The target is a bacterial lipoyl-binding domain-containing protein, possibly a single domain of it.

Target sequence: MKNIRNFNIRTDLWYETGDGFWLDVHGNTARIGMSPLVQETTGSFVAINLNKEATPLARGESFGSLEAEKHVGHLKAPVSGKIVTVNPKVLENPRLINTDPYGKGWLVEIEMNRFEEEKQNLLKGEVEVTAWFESEIAKYEDKGWIAES

Starting nanobody, numbered sequentially along the chain: EVQLVESGGGVVQPGGSLRLSCAASGFTYPIEVMYWYRQAAGIERELIASILSSGSARYVDSVKGRFTISRDNSENTMYLQMNSLRAEDTGLYYCAALSSDPSSPPLSNSRKYWGQGTLVTVSS

The two are predicted to dock like this:
Amino acid sequence: MKNIRNFNIRTDLWYETGDGFWLDVHGNTARIGMSPLVQETTGSFVAINLNKEATPLARGESFGSLEAEKHVGHLKAPVSGKIVTVNPKVLENPRLINTDPYGKGWLVEIEMNRFEEEKQNLLKGEVEVTAWFESEIAKYEDKGWIAES
Amino acid sequence: EVQLVESGGGVVQPGGSLRLSCAASGFTYPIEVMYWYRQAAGIERELIASILSSGSARYVDSVKGRFTISRDNSENTMYLQMNSLRAEDTGLYYCAALSSDPSSPPLSNSRKYWGQGTLVTVSS
Repeated sequence: MKNIRNFNIRTDLWYETGDGFWLDVHGNTARIGMSPLVQETTGSFVAINLNKEATPLARGESFGSLEAEKHVGHLKAPVSGKIVTVNPKVLENPRLINTDPYGKGWLVEIEMNRFEEEKQNLLKGEVEVTAWFESEIAKYEDKGWIAES
Repeated sequence: EVQLVESGGGVVQPGGSLRLSCAASGFTYPIEVMYWYRQAAGIERELIASILSSGSARYVDSVKGRFTISRDNSENTMYLQMNSLRAEDTGLYYCAALSSDPSSPPLSNSRKYWGQGTLVTVSS
């Protein structure tokens, strides 16, 4: 966990930069959640729908939908594979995404089938992730979406 | 069309210097972050340096003090000054960039783009 402009960021995870997902990769399985920054701009999450276990996914396909105070949208798969686990706690309490984004607020686990070719679309590593979050936080501060630090 | 074109690679003796360039064109939105990666034969591509549009730069330990990343936002070009080159610096050097539509809240929507690489060979 690294403090970047007052956000606590896990710089040891993979990140999908289009929708702000973190990926915790173990072998061919990835646990997927939303970064702290995304939830700062959407407000509190009020409802989530997730596709069922065994659902095959291509990268970019919807695996669910998320409703927040300021946003309603589809959750687009950051990697290809199939859903092997859905987090029952966030289905019952979507606010866990806001309050514990790297812990209890995870969404699904995907058994990946194209990771070696798809990982070039992701960010991994302390330098790479830190640079991205610094740029994103500064942009959000400039637009007034989050408080300046 | 979006393009990143690297140049400046070549053959150099150990201890020598090279300056790489990455020219960006066709981007609709500002480029937020630019990166240099390298790939030695048979090894996965590794990040070596990053630079924000502000000019703020970060480096991996293996190149700190020897390499300097910079960018010219008016020319939309990034540079890598490589000094004190070693045999282990041999490889293909790739430019990458993150760019996003700044009007698309609440999601990041940053997209990653790659160049095609320029070869650096450090040999005696």

All structures and binding effects here were predicted rather than measured, so experiments could tell a different story.

## Trial 1: Tyr35Gly

The binder's Tyr35, in CDR1, rested against target Leu123 and Glu128 and hydrogen-bonded to the Glu128 backbone. Replacing it with glycine caused a large predicted loss against the starting design, which remained the incumbent. The variant could not be placed reliably, probably because glycine supplies neither the ring's packing nor its hydroxyl.

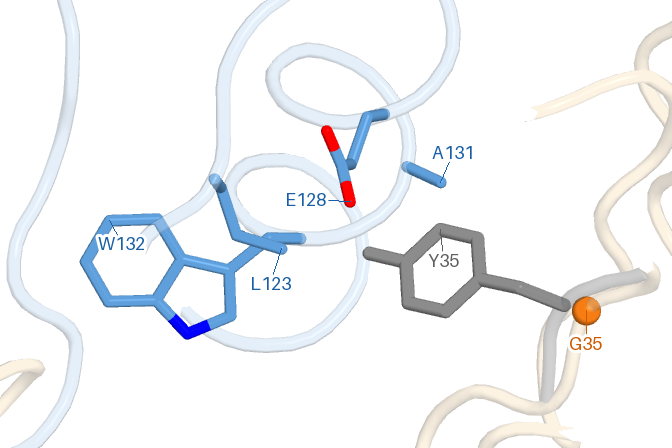
Tyr35Gly overlaid on the earlier pose, with the old side chain gray, the new residue orange, and target Leu123, Glu128, Ala131 and Trp132 blue. Only one of the repeated predictions is pictured each time, with dashes for its possible hydrogen bonds; the text counts only contacts that most of the models share.

## Trial 2: Ser100Lys

In CDR3, Ser100Lys replaced a serine that hydrogen-bonded to target Lys139. The modelled interface deteriorated sharply. No dependable pose emerged, plausibly because a long, positive side chain now faced another lysine.

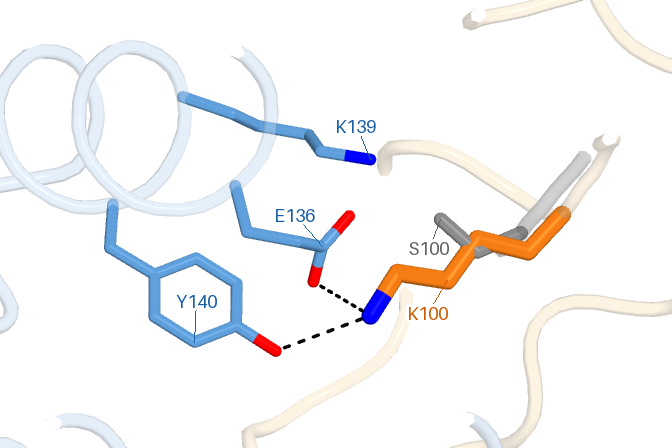
Ser100Lys beside target Glu136, Lys139 and Tyr140.

## Trial 3: Tyr35Arg

Tyr35Arg exchanged the ring lying against target Leu123 and Glu128 for a flexible, charged chain. The variant was predicted to bind far more weakly. Its placement was uncertain, suggesting that a charge complementary to Glu128 could not substitute for tyrosine's shape.

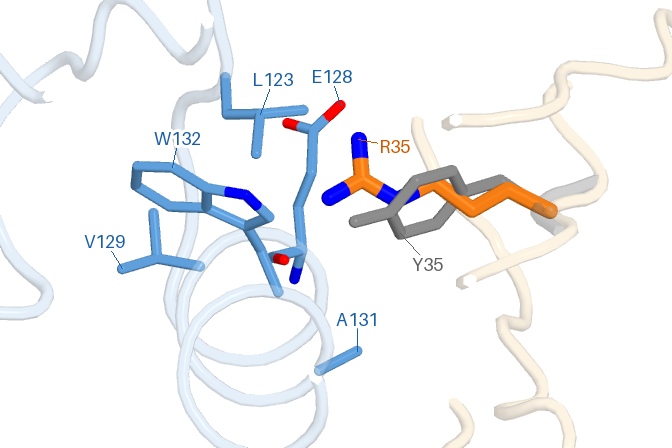
Tyr35Arg overlaid on the earlier pose, near target Leu123, Glu128 and Trp132.

## Trial 4: Val33Phe and Pro106Thr

Val33Phe enlarged a CDR1 residue touching target Ala131. Pro106Thr changed a CDR3 proline that contacted target Thr41, Thr42 and His71, its backbone hydrogen-bonding to Thr41 and Tyr140. Together they produced a large predicted loss, with no trustworthy pose. Crowding by phenylalanine or a loosened loop could have been responsible.

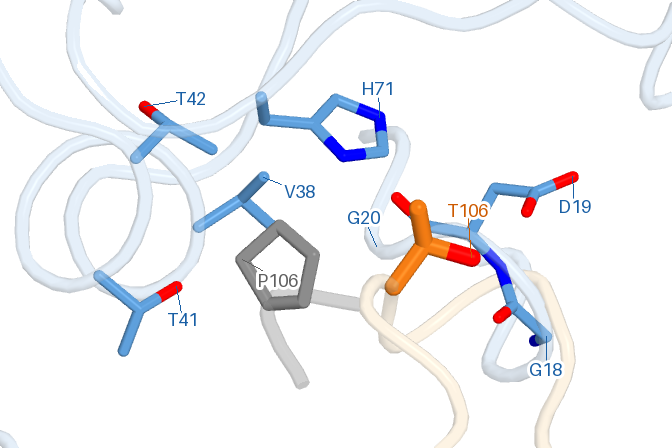
Pro106Thr overlaid on the earlier pose, near target Thr41, Thr42 and His71.

## Trial 5: Glu32Asn

Glu32Asn neutralized a CDR1 residue that formed a salt bridge with target Lys139 but also lay near the negative Glu136. The modelled interface improved, and this variant became the incumbent.

Asn32 only grazed target Ser135. Elsewhere, binder Leu98 reached target Leu123, while binder Pro106 traded its Thr41 hydrogen bond and its Thr42 and His71 contacts for packing against target Tyr140 and Trp145. Relief of repulsion may have outweighed the lost salt bridge, though the CDR3 changes could also have mattered.

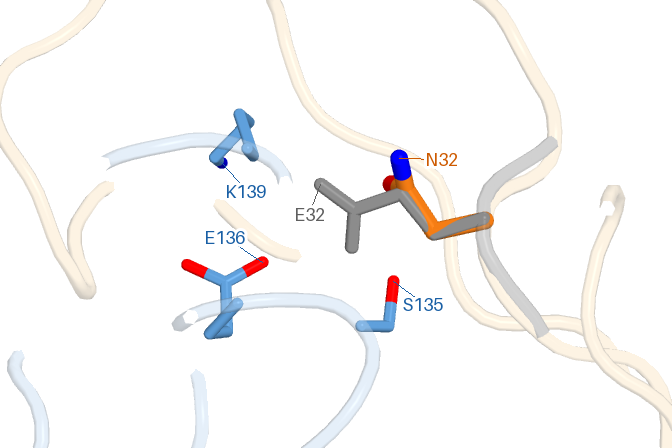
Glu32Asn with target Ser135, Glu136 and Lys139.

## Trial 6: Asn32Val

Asn32Val put a hydrophobic side chain where asparagine had skimmed target Ser135. A large predicted loss followed, even though valine packed against Ser135 and binder Ser100 gained a hydrogen bond to target Glu136. These contacts did not explain the result; perhaps the polar surroundings disfavored a nonpolar group.

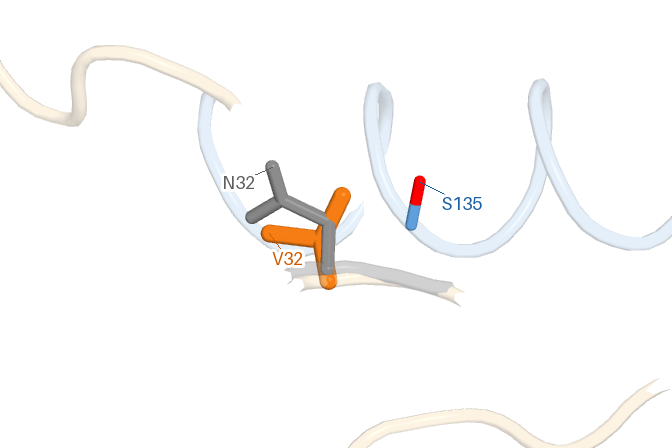
Asn32Val next to target Ser135.

## Trial 7: Ser110Thr

Ser110Thr added a methyl group to a CDR3 residue that touched target Thr17 and hydrogen-bonded to it through the binder's backbone. The variant was predicted to bind more tightly and took over as incumbent.

Thr110 kept those contacts and added a backbone-to-backbone hydrogen bond with Thr17. The backbones of binder Ser104 and Pro105 also bonded to target Tyr140. Threonine's branching may have steadied the loop without adding much bulk.

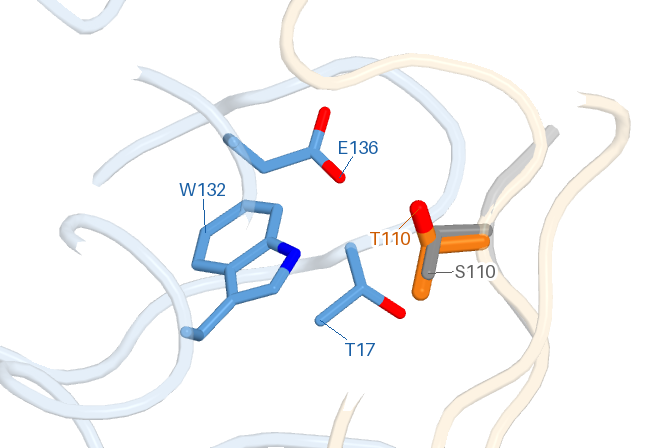
Ser110Thr with target Thr17, Trp132 and Glu136.

## Trial 8: Leu98Val

Leu98Val shortened a CDR3 side chain nestled against target Leu123 and Trp132. The modelled interface deteriorated severely, leaving no reliable pose. Valine was probably too short to reach across this hydrophobic patch.

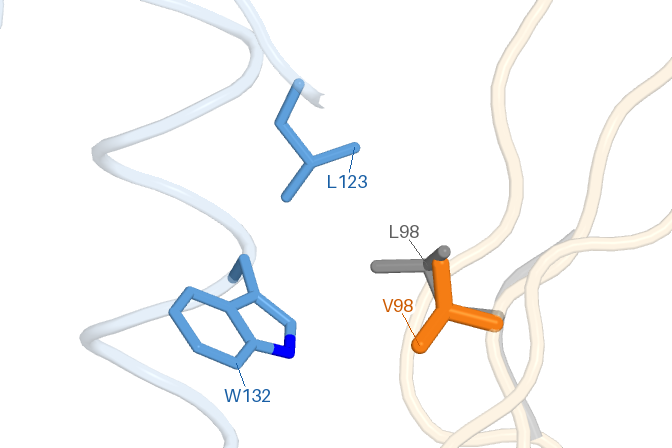
Leu98Val facing target Leu123 and Trp132.

## Trial 9: Leu52Ser

Leu52Ser made a CDR2 residue that leaned on target Ala131 small and polar. Predicted binding was essentially unchanged, so the incumbent stayed. Serine made no persistent target contact, which suggested that the leucine's packing contributed little.

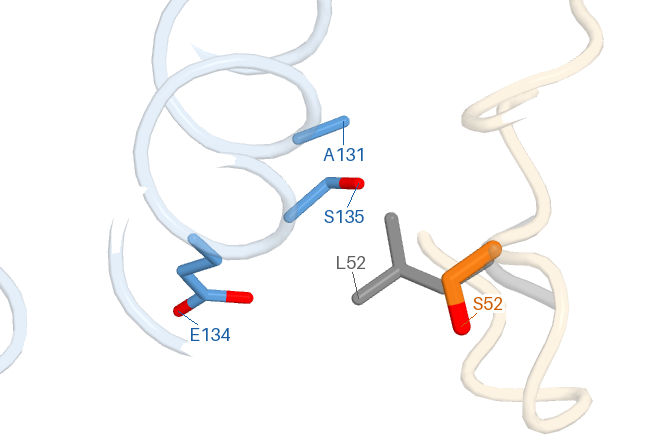
Leu52Ser near target Ala131, Glu134 and Ser135.

## Trial 10: Thr110Tyr

Thr110Tyr introduced an aromatic ring where threonine packed and hydrogen-bonded with target Thr17. The predicted loss was large.

Tyrosine reached target Trp132 and Glu136 and hydrogen-bonded to the latter, but the backbone pairing with Thr17 disappeared. So did the bonds from binder Ser104 and Pro105 to target Tyr140, and binder Pro106's contact with target Leu37. The ring seemingly gained its contacts by displacing the loop.

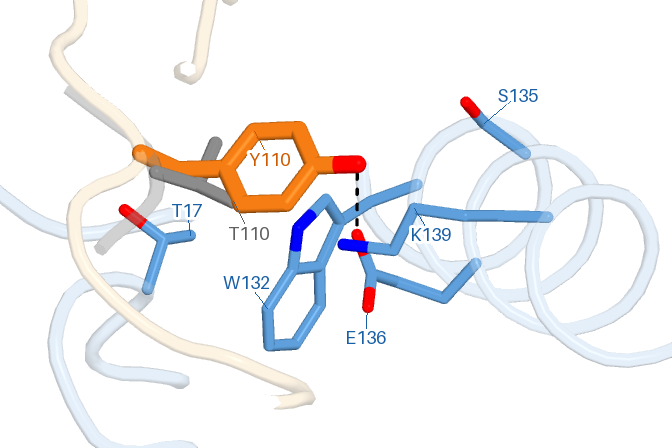
Thr110Tyr among target Thr17, Trp132 and Glu136.

## Trial 11: Leu98Ile and Ser103Thr

Leu98Ile reshaped the side chain against target Leu123 and Trp132, while Ser103Thr altered a CDR3 residue brushing target Lys143 and Trp145. This variant was predicted to bind much more weakly.

Ile98 retained both partners, Thr103 brushed only Lys143, and binder Leu107 gained contact with target Gly20. However, binder Ser104 and Pro105 lost their bonds to target Tyr140, and Pro106 left target Leu37. Branching near the backbone at either mutated position might have disturbed the loop.

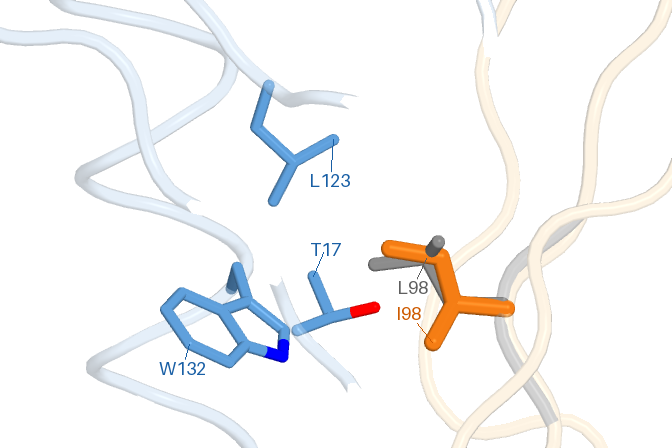
Leu98Ile with target Thr17, Leu123 and Trp132.

## Trial 12: Tyr35Trp

Tyr35Trp enlarged the ring that lay against target Glu128 and hydrogen-bonded to its backbone. The modelled interface deteriorated greatly, and no convincing pose remained. Taken with glycine and arginine, this implied that the site depended on tyrosine's particular size and hydroxyl placement.

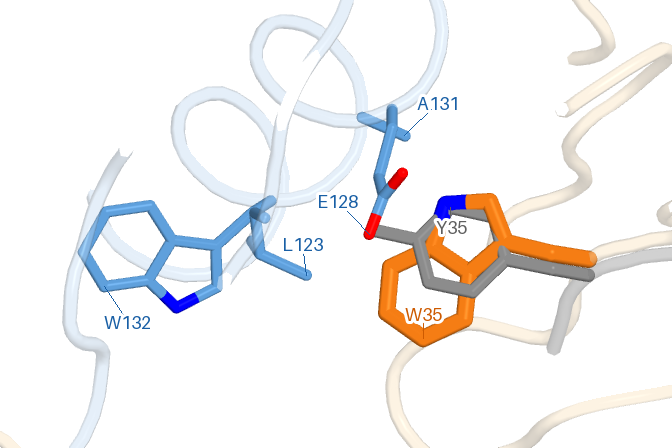
Tyr35Trp beside target Leu123, Glu128, Ala131 and Trp132.

## Trial 13: Asn32Thr

Asn32Thr changed a residue in light contact with target Ser135 and Lys139. Predicted binding held level, and the incumbent kept asparagine. Threonine just reached Ser135. Because it resembles valine in shape but carries a hydroxyl, its tolerance pointed to a preference for neutral, polar side chains here.

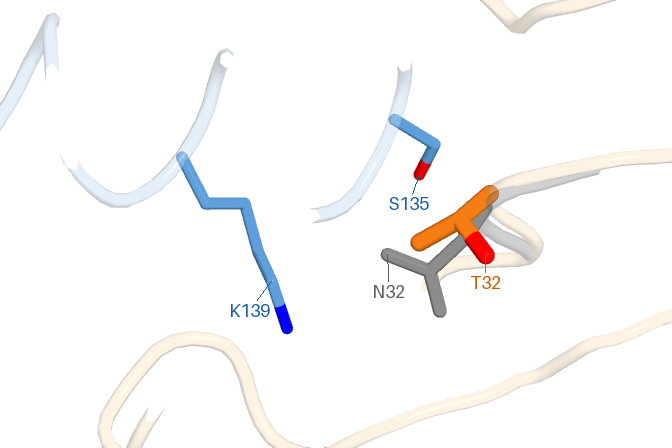
Asn32Thr near target Ser135 and Lys139.

## Trial 14: Leu107Val and Thr110Ser

Leu107Val trimmed a CDR3 residue that contacted target Leu37, Val38, Trp132, Phe133 and Glu136, with backbone hydrogen bonds to Gly20 and Glu136. Thr110Ser restored serine beside target Thr17. The result was a predicted loss.

Val107 touched only target Asp19, while Ser110 added hydrogen bonds to target Gly18, Trp132 and Glu136. Binder Pro106 regained its early contacts, but Leu98 lost target Leu123, and Ser104 and Pro105 released target Tyr140. Undoing the favorable threonine may have contributed, although this trial did not separate the mutations.

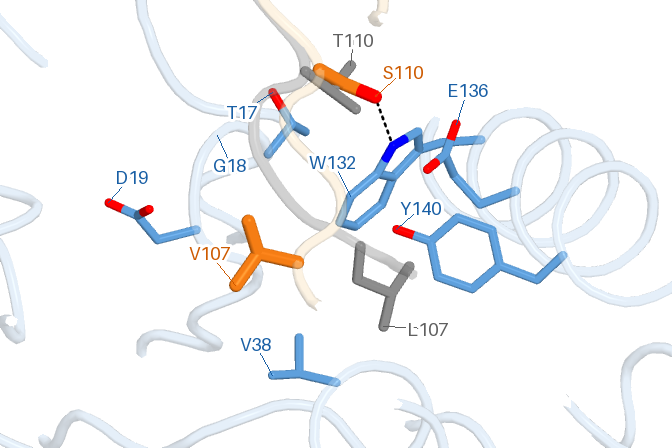
Leu107Val and Thr110Ser, with the old binder overlaid on the new pose, near target Thr17, Asp19, Trp132 and Glu136.

## Trial 15: Ser104Gly

Ser104Gly removed the side chain of a CDR3 residue whose backbone hydrogen-bonded to target Tyr140. There was no appreciable predicted gain or loss, and the incumbent stood. Glycine made the same bond, so the serine side chain appeared dispensable.

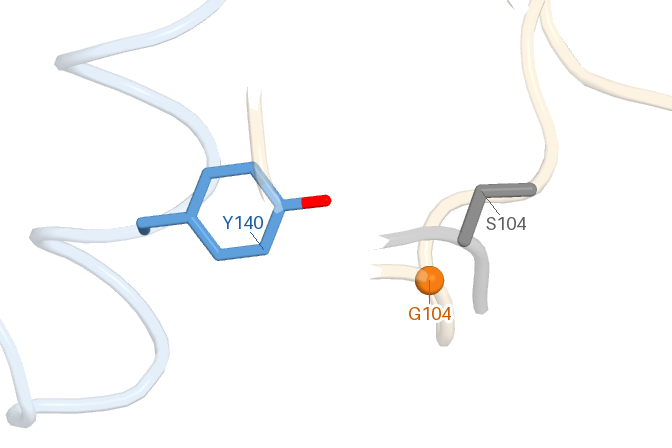
Ser104Gly next to target Tyr140.

## Trial 16: Pro105Thr and Leu107Pro

Pro105Thr replaced a proline whose backbone bonded to target Tyr140. Leu107Pro replaced the leucine lying among target Leu37, Val38, Trp132 and Phe133 and bonded to Gly20 and Glu136. The pair brought a predicted gain, and both mutations entered the incumbent.

Thr105 settled against target Trp145 and Pro107 against target Asp19. Binder Ser108 gained a hydrogen bond to target Glu136, and Thr110 paired backbones with target Gly18. Moving the rigid proline may have shaped the loop well enough to offset leucine's lost contacts, but neither mutation was tested alone.

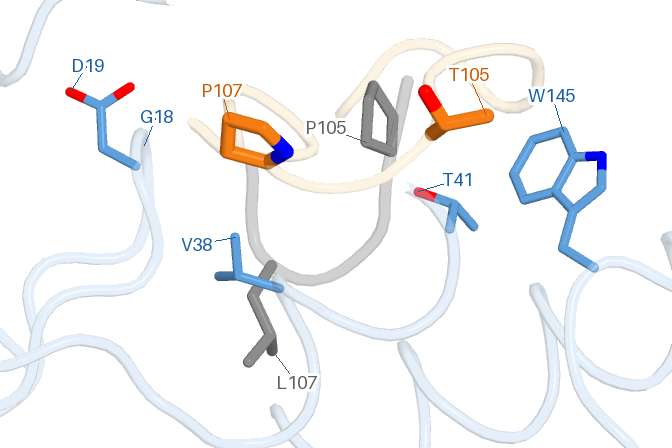
Pro105Thr and Leu107Pro, with the old binder overlaid on the new pose, near target Gly18, Asp19 and Trp145.

## Trial 17: Arg58Gly

Arg58Gly removed a CDR2 side chain that touched target Thr130 and formed a salt bridge with Glu134, close to the positive Lys2. The modelled interface was about as good as before, and the mutation was not kept. Glycine merely skimmed target Val127. Lost attraction and relieved repulsion may have roughly cancelled.

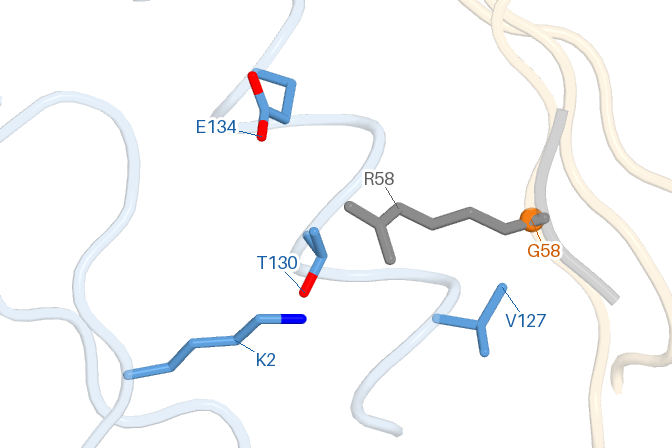
Arg58Gly with target Lys2, Val127, Thr130 and Glu134.

## Trial 18: Pro106Phe and Ser108Asn

Pro106Phe enlarged the residue against target Val38, Thr41 and Tyr140, while Ser108Asn replaced the serine bonded to target Glu136. The variant was predicted to bind more weakly.

Phe106 found a broad surface including target Met34, Val38, Leu66, His71 and Leu75, but Asn108 made only glancing contacts. Binder Ser103 bonded to target Lys76, and Ser104 to target Gly18 and Asp19. Meanwhile, binder Ser100, Pro102 and Thr105 lost their respective holds on target Lys139, Lys143 and Trp145. The rearrangement apparently cost more than it returned, and either mutation could have driven it.

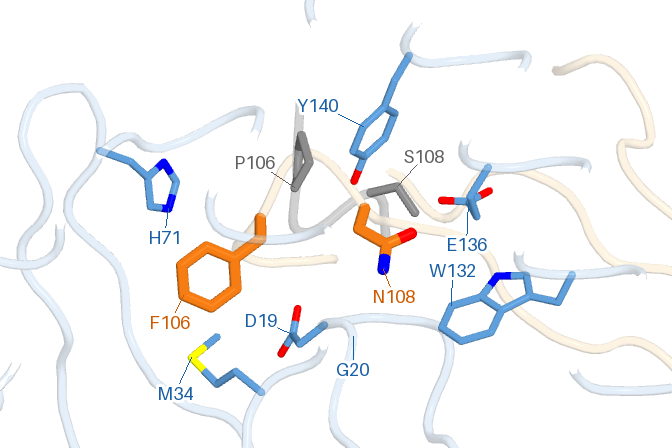
Pro106Phe and Ser108Asn, with the old binder overlaid on the new pose, near target Asp19, Met34, His71 and Glu136.

## What the predictions favored

The best design came from trial 16 and carried Glu32Asn, Pro105Thr, Leu107Pro and Ser110Thr. It was predicted to bind far more tightly than the start, with a confidently modelled interface.

Final sequence: EVQLVESGGGVVQPGGSLRLSCAASGFTYPINVMYWYRQAAGIERELIASILSSGSARYVDSVKGRFTISRDNSENTMYLQMNSLRAEDTGLYYCAALSSDPSSTPPSNTRKYWGQGTLVTVSS

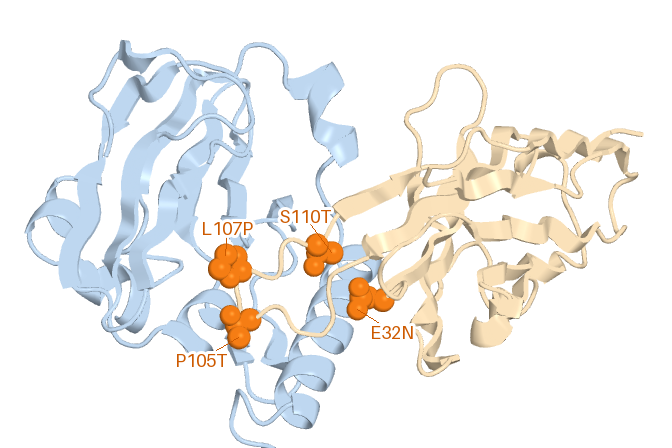
The final complex, with the target pale blue, the binder pale orange and side chains differing from the start as orange spheres.

The predictions favored a binder with tyrosine at 35 against target Glu128, leucine at 98 on target Leu123 and Trp132, and a small hydrogen-bonding residue at 100 facing target Lys139. Binder position 32 did best when neutral and polar. Framework residues Tyr37, Glu44, Leu47 and Trp114 also met the target, but were never varied.

Along CDR3, the preferred arrangement placed Thr105 on target Trp145, prolines at 106 and 107, Ser108 at target Glu136, and Thr110 along the backbone of target Thr17 and Gly18. Binder positions 52, 58 and 104 each tolerated a smaller residue.

The predictions argued against replacing the binder's Tyr35, shortening Leu98, or placing lysine at 100, glutamate or valine at 32, or a bulky ring at 110. Extra side-chain packing brought no predicted gain when it came at the expense of the loop's existing hydrogen bonds.